# Side-chain choices in a nanobody against an MIP18 family-like protein

The target is an MIP18 family-like domain-containing protein from Actinomycetes: MTTPTTPSPTTVADVEEAMRDVIDPELGINVVDLGLVYGIMLEQNTAVIDMTLTSAACPLTDVIEDQSAQALDGLVDGFRINWVWMPPWGPEKITSDGREQMRALGFNI

The starting binder is a nanobody (VHH): QLQLVESGGGLVQAGGSMRLSCAASRNIGLYLAGWHRQAPGKQRELVAKIFWDFYGYADSVKGRFTISRDNTKNTVYLQMNSLKVEDTAVYYCAAYDSDTVREYWGQGTQVTVSS

Structure prediction before any mutation:
Amino acid sequence: MTTPTTPSPTTVADVEEAMRDVIDPELGINVVDLGLVYGIMLEQNTAVIDMTLTSAACPLTDVIEDQSAQALDGLVDGFRINWVWMPPWGPEKITSDGREQMRALGFNI
Amino acid sequence: QLQLVESGGGLVQAGGSMRLSCAASRNIGLYLAGWHRQAPGKQRELVAKIFWDFYGYADSVKGRFTISRDNTKNTVYLQMNSLKVEDTAVYYCAAYDSDTVREYWGQGTQVTVSS
């Protein structure tokens, strides 16, 4: 079979990188650096993203879903976010890059 | 809409202590909150902040001021010790309400430190 004329298939890594444009409105830090993305799968170019929040609040899920739609536009054919609360999020899930950003904000993390 | 009400301000002698309180009108958890101040003719500056179990302080107050939180009372505190004349300002409480995805500010409380 010859190489198709379409672009290379979207990968999980491509989706993860796009999610770095999705900002937690409480801290102003992206959801990947805060450790809020528990998993990413692709189901026939539909992204399925397991996510949590630093606190469980319904209006924050709407904000994150709206930003995710913008971040993933043109990258995938669709997406859904599975909101998960197990294991519970804690500050230990913040990545090293996220901790650096928290320290720049003045926290003793 | 969330309301934050500061209290505890007033006149105090240099070297004295004062505790500010900031009560939230709803139980919002107060995981991300802080205190700011604005002296006349100056820009508002961060004094102290709290996120979960982490704190941050402006260098000018480190070692003298302590932020704390009591979620059973929906209240954030600022304990101010060894007060100086340059601590004179209007102190504002700010807290993030994740239910409305907004940061809210109190009306401010005046702290005046006399020499």

The site combines loops and helices. The nanobody's CDR2 faces a largely nonpolar target surface that includes Trp89, Pro91, Phe107 and Ile109, and hydrogen-bonds to the target backbone at Leu105 and Asn108. CDR1 and CDR3 meet the target loop from Pro25 to Leu27, and CDR3 also reaches the target's helical Pro59, Leu60 and Val63. Numbering is sequential along each chain and follows no antibody scheme.

All structures and binding outcomes here are computed predictions, not measurements. Each step mutates the baseline, meaning the best design so far, and is compared with it.

## CDR2 beside the target's Trp89 and Pro91

Step 1 makes the CDR2 mutation W52Y, and predicted binding is weaker. In the baseline, the binder's Trp52 rests against the target's Trp89 and Pro91. Tyrosine is also aromatic, but its smaller ring may cover these residues less well. The variant has no reliably modelled position on the target, so this explanation is an inference. Trp52 stays.

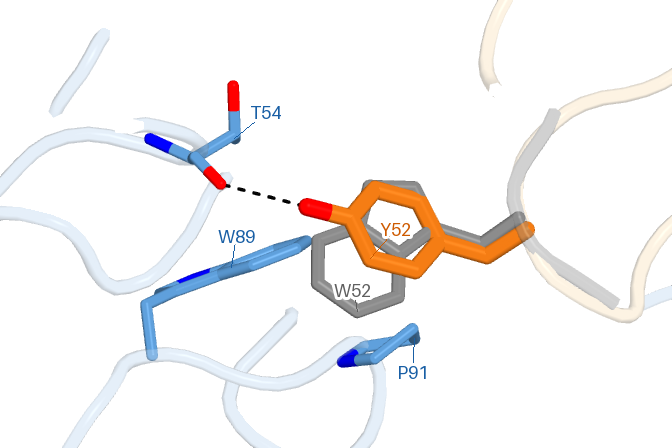
W52Y near the target's Thr54, Trp89 and Pro91, with the old side chain in gray, the new one in orange and target residues in blue. Throughout, dashed lines are the polar contacts of just the one model drawn; the description keeps to bonds found in a majority of the models.

## CDR3 at the target's Pro25 loop

Step 2 introduces Y96G in CDR3, which is expected to hurt binding. The binder's Tyr96 lies against the target's Pro25 and Glu26 and hydrogen-bonds to the backbone of that proline. Glycine has no side chain to do either job, and it makes the backbone more flexible. Any of these changes could matter, as the modelled complex is too uncertain to separate them.

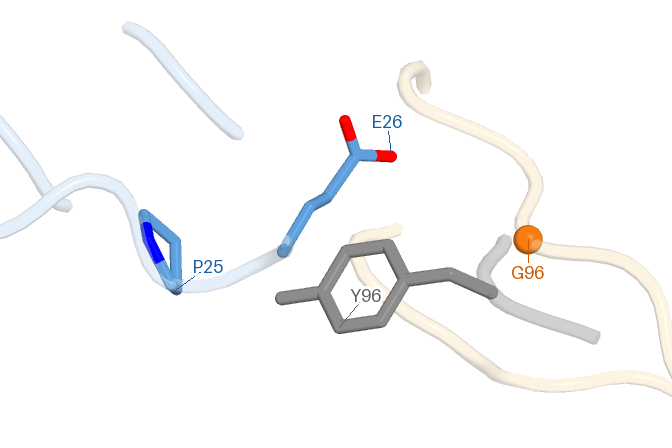
Y96G beside the target's Pro25 and Glu26.

Step 3 tries Y96H, and predicted binding is reduced. Histidine offers a ring and can form hydrogen bonds, but it is shorter and more polar than tyrosine. It plausibly gives the target's Pro25 and Glu26 less surface to lean on, although its own contacts cannot be assigned with confidence.

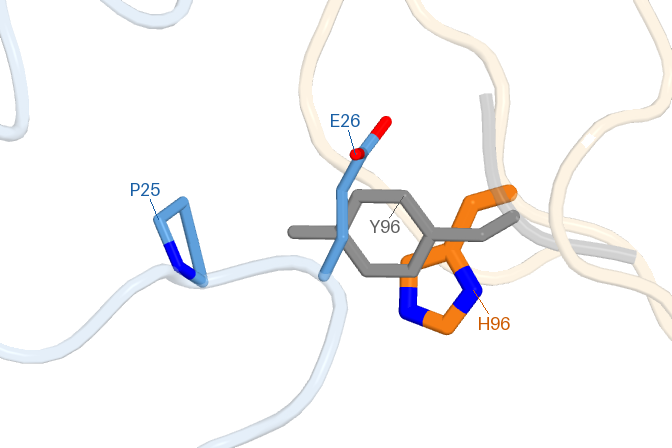
Y96H with the target's Pro25 and Glu26.

With Y96T in step 4, predicted binding is again weaker. Threonine has a hydroxyl, but holds it close to the backbone, whereas tyrosine carries one at the far end of a flat ring. No dependable arrangement emerges for this variant. Taken together, these replacements suggest that the target's Pro25 loop is poorly served by a smaller side chain, and the baseline keeps Tyr96.

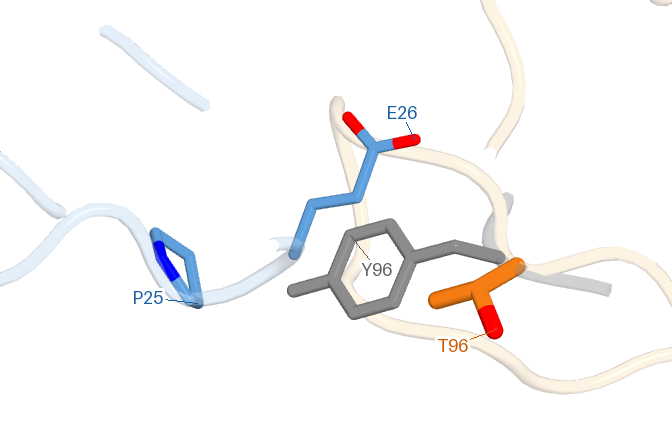
Y96T next to the target's Pro25 and Glu26.

## CDR2 along the target's Phe107 loop

Step 5 combines F54I and Y55T in CDR2, and predicted binding is much stronger. The binder's Ile54 touches the same target residues as Phe54 did: Pro91, Phe107 and Ile109. The binder's Thr55 keeps the backbone-to-backbone hydrogen bond with the target's Asn108, while an additional backbone hydrogen bond to that residue disappears.

These contacts do not explain so large a gain. Isoleucine may fit the nonpolar patch more comfortably, and both new residues are beta-branched, a shape that tends to favor the extended backbone used in such pairing. Because the mutations arrive together, neither can take the credit alone. Both enter the baseline.

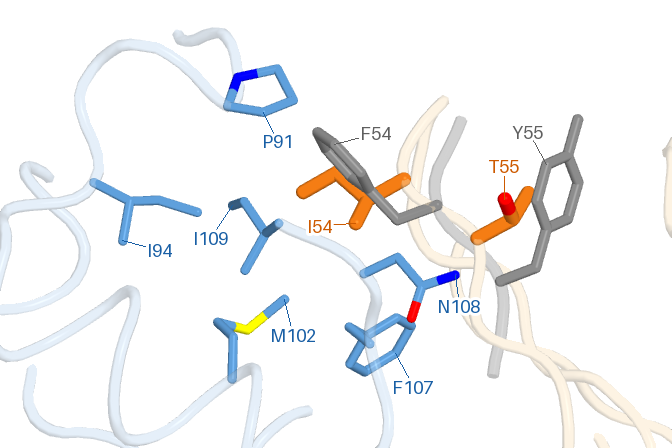
F54I and Y55T among the target's Pro91, Phe107, Asn108 and Ile109.

In step 6, G56R greatly reduces predicted binding. The binder's Gly56 only grazes the target's Gly106, Phe107 and Asn108, but it directly follows the residue that pairs with the target backbone. The arginine variant cannot be placed reliably. A reasonable inference is that the chains run too close here to admit a long, charged side chain.

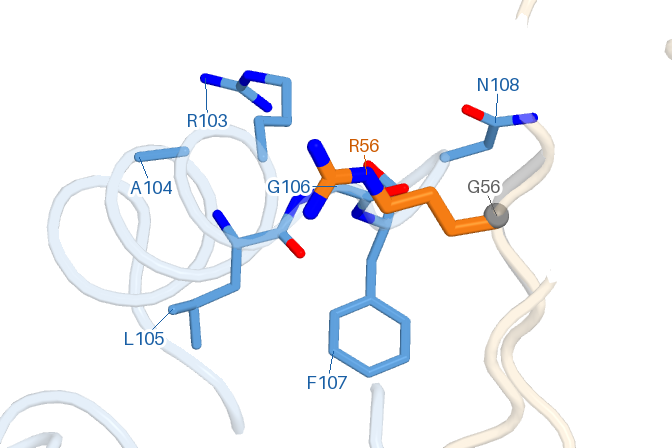
G56R laid onto the earlier design's pose, beside the target's Arg103 through Asn108.

Step 7 pairs W52Y with T55Y and leaves predicted binding essentially unchanged. In this baseline, the binder's Trp52 contacts the target's Thr54, Trp89 and Pro91 and hydrogen-bonds to the backbone of that threonine. Tyr52 retains only the interactions with the threonine, while the binder's Tyr55 preserves the backbone pairing with the target's Asn108. Elsewhere in the binder, Tyr57 gains a backbone hydrogen bond to the target's Asn108, Val101 gains contact with the target's Val63, and Phe51 loses contact with the target's Met102.

The gains may offset the losses. Since W52Y alone weakens predicted binding in step 1, its effect appears to depend on its neighbors. The baseline keeps Trp52 and Thr55.

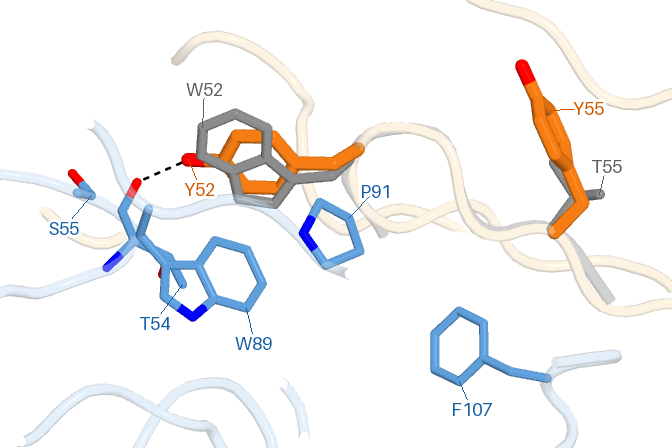
W52Y and T55Y with the target's Thr54, Ser55, Trp89, Pro91 and Phe107.

Step 8 tests G56D, which is expected to hurt binding severely. Aspartate is much shorter than arginine and opposite in charge, yet it too yields no trustworthy complex. The sign of the charge is therefore an unlikely explanation. More probably, there is little room beside the target's Gly106 to Asn108, or CDR2 needs a backbone shape that glycine adopts most easily.

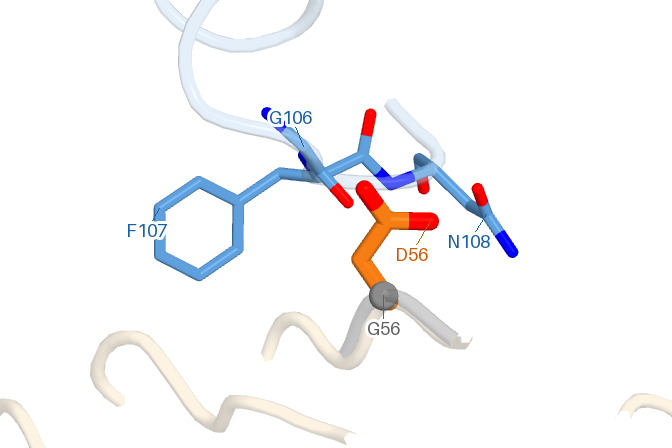
G56D overlaid on the earlier design's pose, with the target's Gly106, Phe107 and Asn108.

Step 9 makes D53L and G56S together, and predicted binding is far weaker. The binder's Asp53 only brushes the target's Pro91, and leucine replaces its charge with a nonpolar group. Serine adds a small side chain where the binder's Gly56 approaches the target loop. The new contacts are uncertain. The result fits a need for glycine, but D53L could also be responsible.

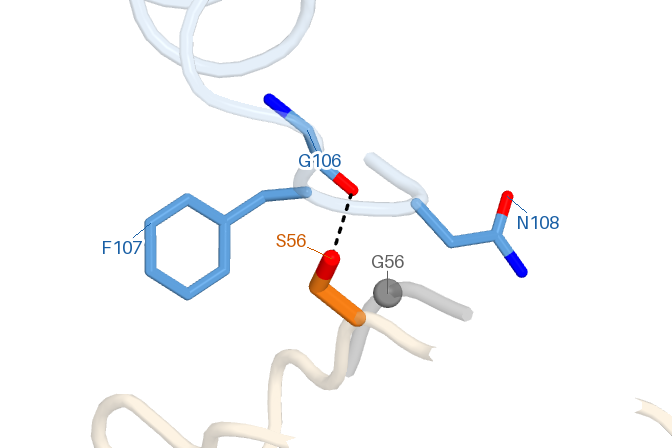
G56S beside the target's Gly106, Phe107 and Asn108.

For I54Q with Y57H, in step 10, predicted binding is sharply reduced. Glutamine puts a polar amide where the binder's Ile54 meets the target's nonpolar Pro91, Phe107 and Ile109. Histidine replaces the binder's Tyr57, which lightly touches the target's Gly106 and Asn108. Burying an amide without hydrogen-bond partners is generally costly, but with paired mutations and no reliable model of the complex, the cause remains open. The baseline is still the design from step 5.

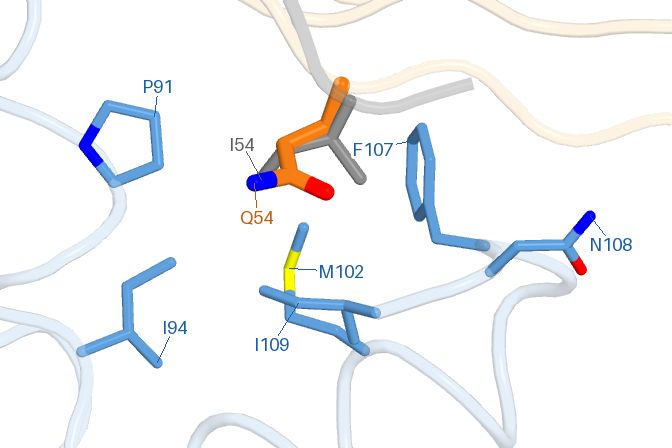
I54Q laid onto the earlier design's pose, near the target's Pro91, Phe107 and Ile109.

## CDR3 between the target's Pro25 and Leu60

Step 11 introduces Y96W, and predicted binding is greatly improved. Like the tyrosine it replaces, the binder's Trp96 sits against the target's Pro25 and Glu26, but it makes no hydrogen bond to the proline's backbone. That bond is evidently dispensable with tryptophan here. Aromatic faces often pack well against proline rings, and a preference for a broad ring would fit the whole series: glycine, histidine and threonine fall below tyrosine, while tryptophan rises above it. Trp96 joins the baseline.

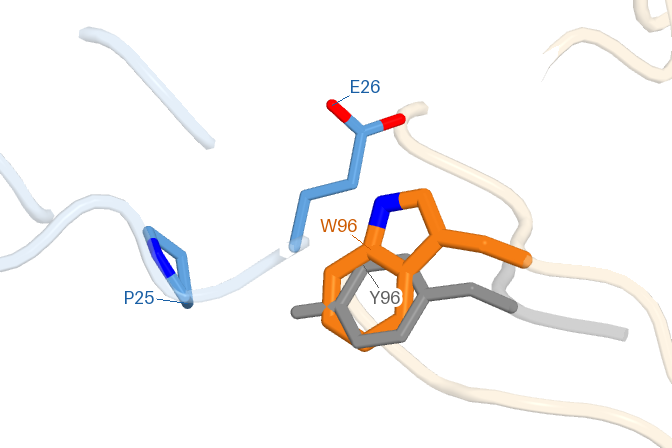
Y96W beside the target's Pro25 and Glu26.

After V101L in step 12, predicted binding is about the same. The binder's Val101 bridges the target's Pro25 and the helical Pro59, Leu60 and Val63. Leucine keeps only the contacts with Pro59 and Leu60, and the binder's Ser98 also loses its packing against the target's Leu60. This nonpolar patch seems to accept either aliphatic side chain, so fewer contacts need not mean a poorer prediction. Val101 is retained.

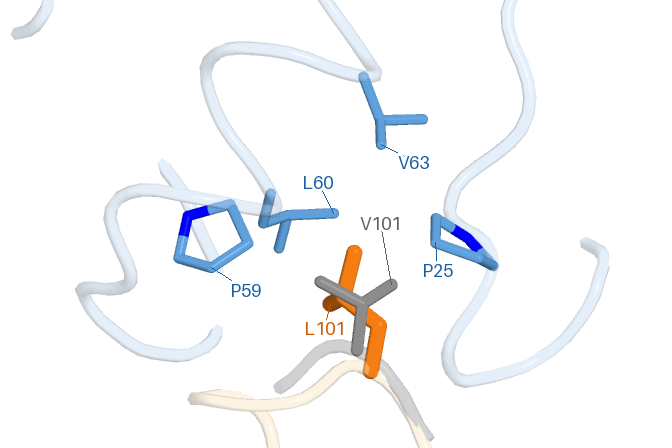
V101L among the target's Pro25, Pro59, Leu60 and Val63.

## CDR2 around the target's Leu105 and Gly106

Step 13 makes K49Y, and predicted binding is much weaker. The binder's Lys49 hydrogen-bonds to the backbone of the target's Leu105 and lies against the target's Phe107. Lysine suits this arrangement because it carries a hydrogen-bond donor on a flexible hydrocarbon chain. A rigid tyrosine ring probably cannot reproduce that geometry, although the variant's placement is too uncertain to show it.

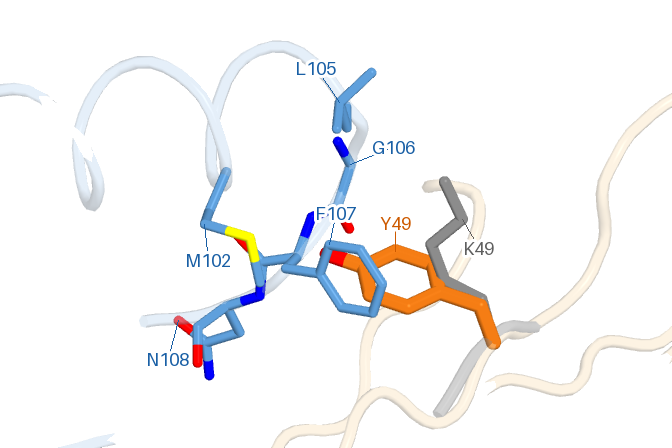
K49Y overlaid on the earlier design's pose, near the target's Leu105, Gly106 and Phe107.

Step 14 combines G56P and Y57F, a pair expected to hurt binding greatly. In the baseline, the binder's Gly56 skims the target's Gly106 to Asn108, and the binder's Tyr57 just reaches that same Gly106. Phenylalanine removes only a hydroxyl, whereas proline restricts the backbone and removes its amide hydrogen. No credible complex is available to inspect. Proline is the likelier cause, given the other replacements of this glycine, but the step does not isolate it. Neither mutation is kept.

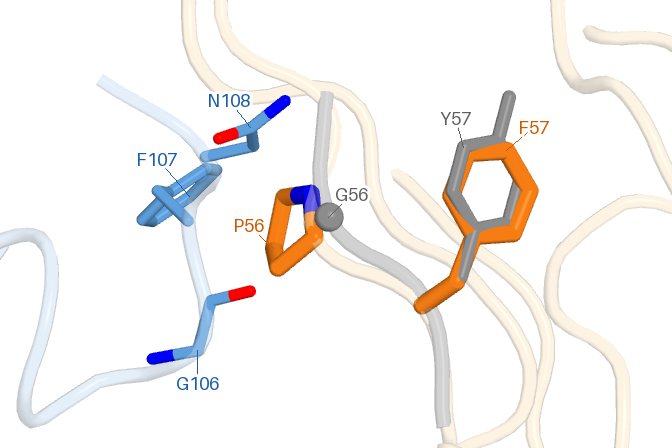
G56P and Y57F laid onto the earlier design's pose, with the target's Gly106, Phe107 and Asn108.

## Around the target's Glu26 and Phe107

Step 15 makes the CDR1 mutation Y31S, and predicted binding is stronger. The binder's Tyr31 has no consistent contact with the target, and Ser31 only grazes the target's Glu26. The clearer changes involve other binder residues. Leu32 gains a backbone hydrogen bond to the target's Glu26 and trades packing against the target's Leu27 for Phe107. The binder's Phe51 gains the target's Glu26 and loses Met102, while the binder's Ser98 loses a hydrogen bond to the target's Ser55.

Removing a bulky ring may let CDR1 settle more favorably against the target loop, so a residue with little contact of its own can still matter. Ser31 is carried forward.

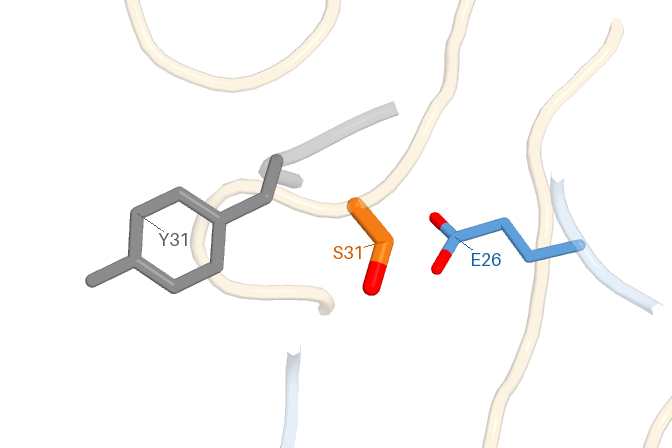
Y31S near the target's Glu26.

Step 16 tries L32V, with no appreciable change in predicted binding. The binder's Val32 keeps the backbone hydrogen bond to the target's Glu26 and the packing against the target's Glu26 and Phe107. The binder's Phe51 also regains contact with the target's Met102. A backbone bond can survive a change of side chain, and the shorter nonpolar group appears sufficient. The baseline retains Leu32.

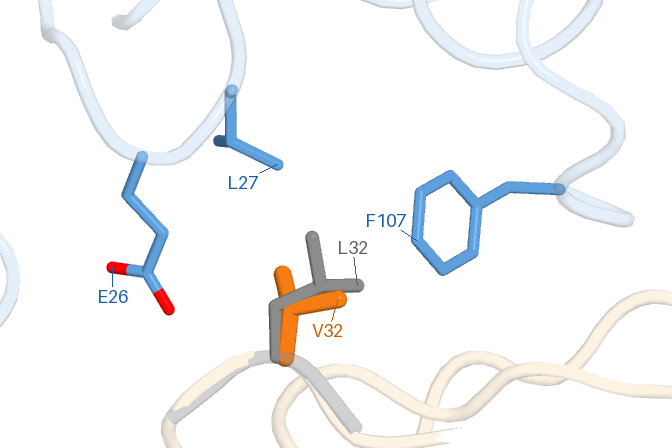
L32V with the target's Glu26, Leu27 and Phe107.

In step 17, K49W in CDR2 reduces predicted binding steeply. Tryptophan puts a large, rigid ring system where the binder's lysine runs past the target's Phe107 to the backbone of Leu105. Its contacts cannot be modelled reliably. As with tyrosine, the likely problem is excess bulk together with the loss of a well-placed donor. Lys49 stays.

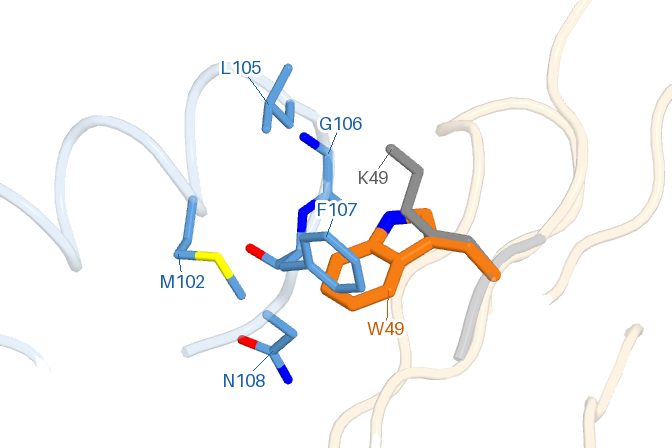
K49W overlaid on the earlier design's pose, beside the target's Leu105, Gly106 and Phe107.

## CDR1 and CDR3 at the rim of the site

Step 18 pairs S31G in CDR1 with D99F in CDR3, and predicted binding holds roughly steady. The binder's Gly31 brushes the target's Glu26, as serine does. The binder's Phe99, like Asp99, makes only glancing contact with the target's Ala57 and Pro59. The added ring finds no substantial packing, which may be why it brings no benefit. Neither mutation is adopted.

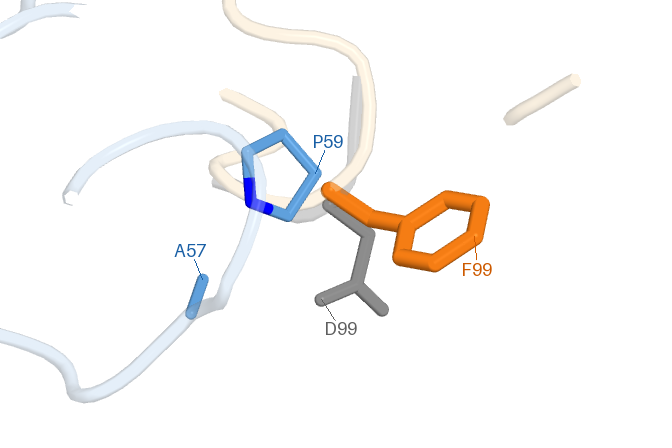
D99F near the target's Ala57 and Pro59.

Step 19 tests S31G alone, and predicted binding is effectively unchanged. The light contact with the target's Glu26 persists without serine's hydroxyl. This supports the inference that the gain in step 15 comes from removing tyrosine's bulk, and it suggests that D99F is close to neutral in step 18. Ser31 remains.

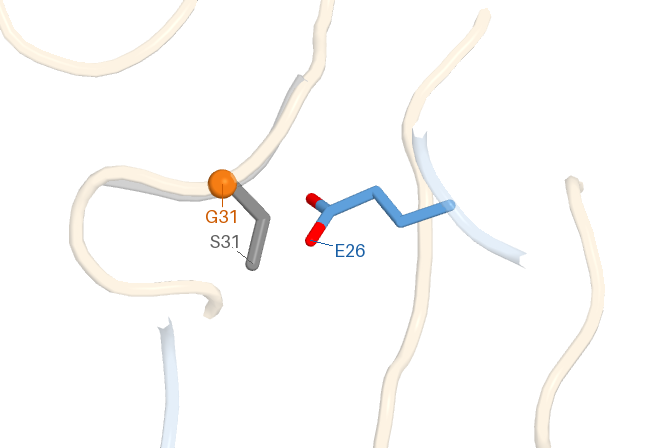
S31G beside the target's Glu26.

## The whole interface

The best design of the series is the baseline from step 15. It carries Y31S, F54I, Y55T and Y96W, and its predicted binding is much stronger than that of the start, with a confidently modelled interface.

Its sequence is: QLQLVESGGGLVQAGGSMRLSCAASRNIGLSLAGWHRQAPGKQRELVAKIFWDITGYADSVKGRFTISRDNTKNTVYLQMNSLKVEDTAVYYCAAWDSDTVREYWGQGTQVTVSS

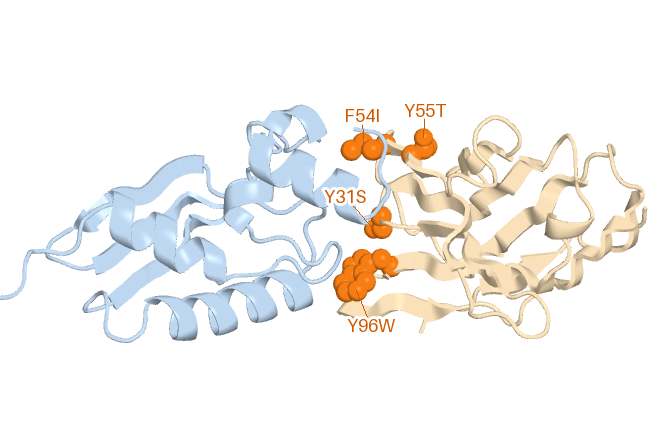
The whole final complex, with the target in pale blue, the binder in pale orange and the side chains that differ from the start as orange spheres.

In CDR3, the predictions favor a broad aromatic side chain at binder position 96 against the target's Pro25 and Glu26, with tryptophan the best of those tried. Binder positions 32 and 101 accept either valine or leucine. A small residue at binder position 31, serine or glycine, is preferred over tyrosine.

In CDR2, the favored design has lysine at position 49 to reach the backbone of the target's Leu105, and aromatic residues at 51 and 52 around the target's Trp89, although position 51 is never varied. It places nonpolar Ile54 against the target's Pro91, Phe107 and Ile109, together with Thr55, whose backbone pairs with the target's Asn108.

The predictions argue against smaller side chains at binder position 96, bulky aromatics at 49 and, less certainly, a polar residue at 54. They also favor keeping the binder's Gly56: it hardly touches the target, yet every variant that replaces it has far weaker predicted binding.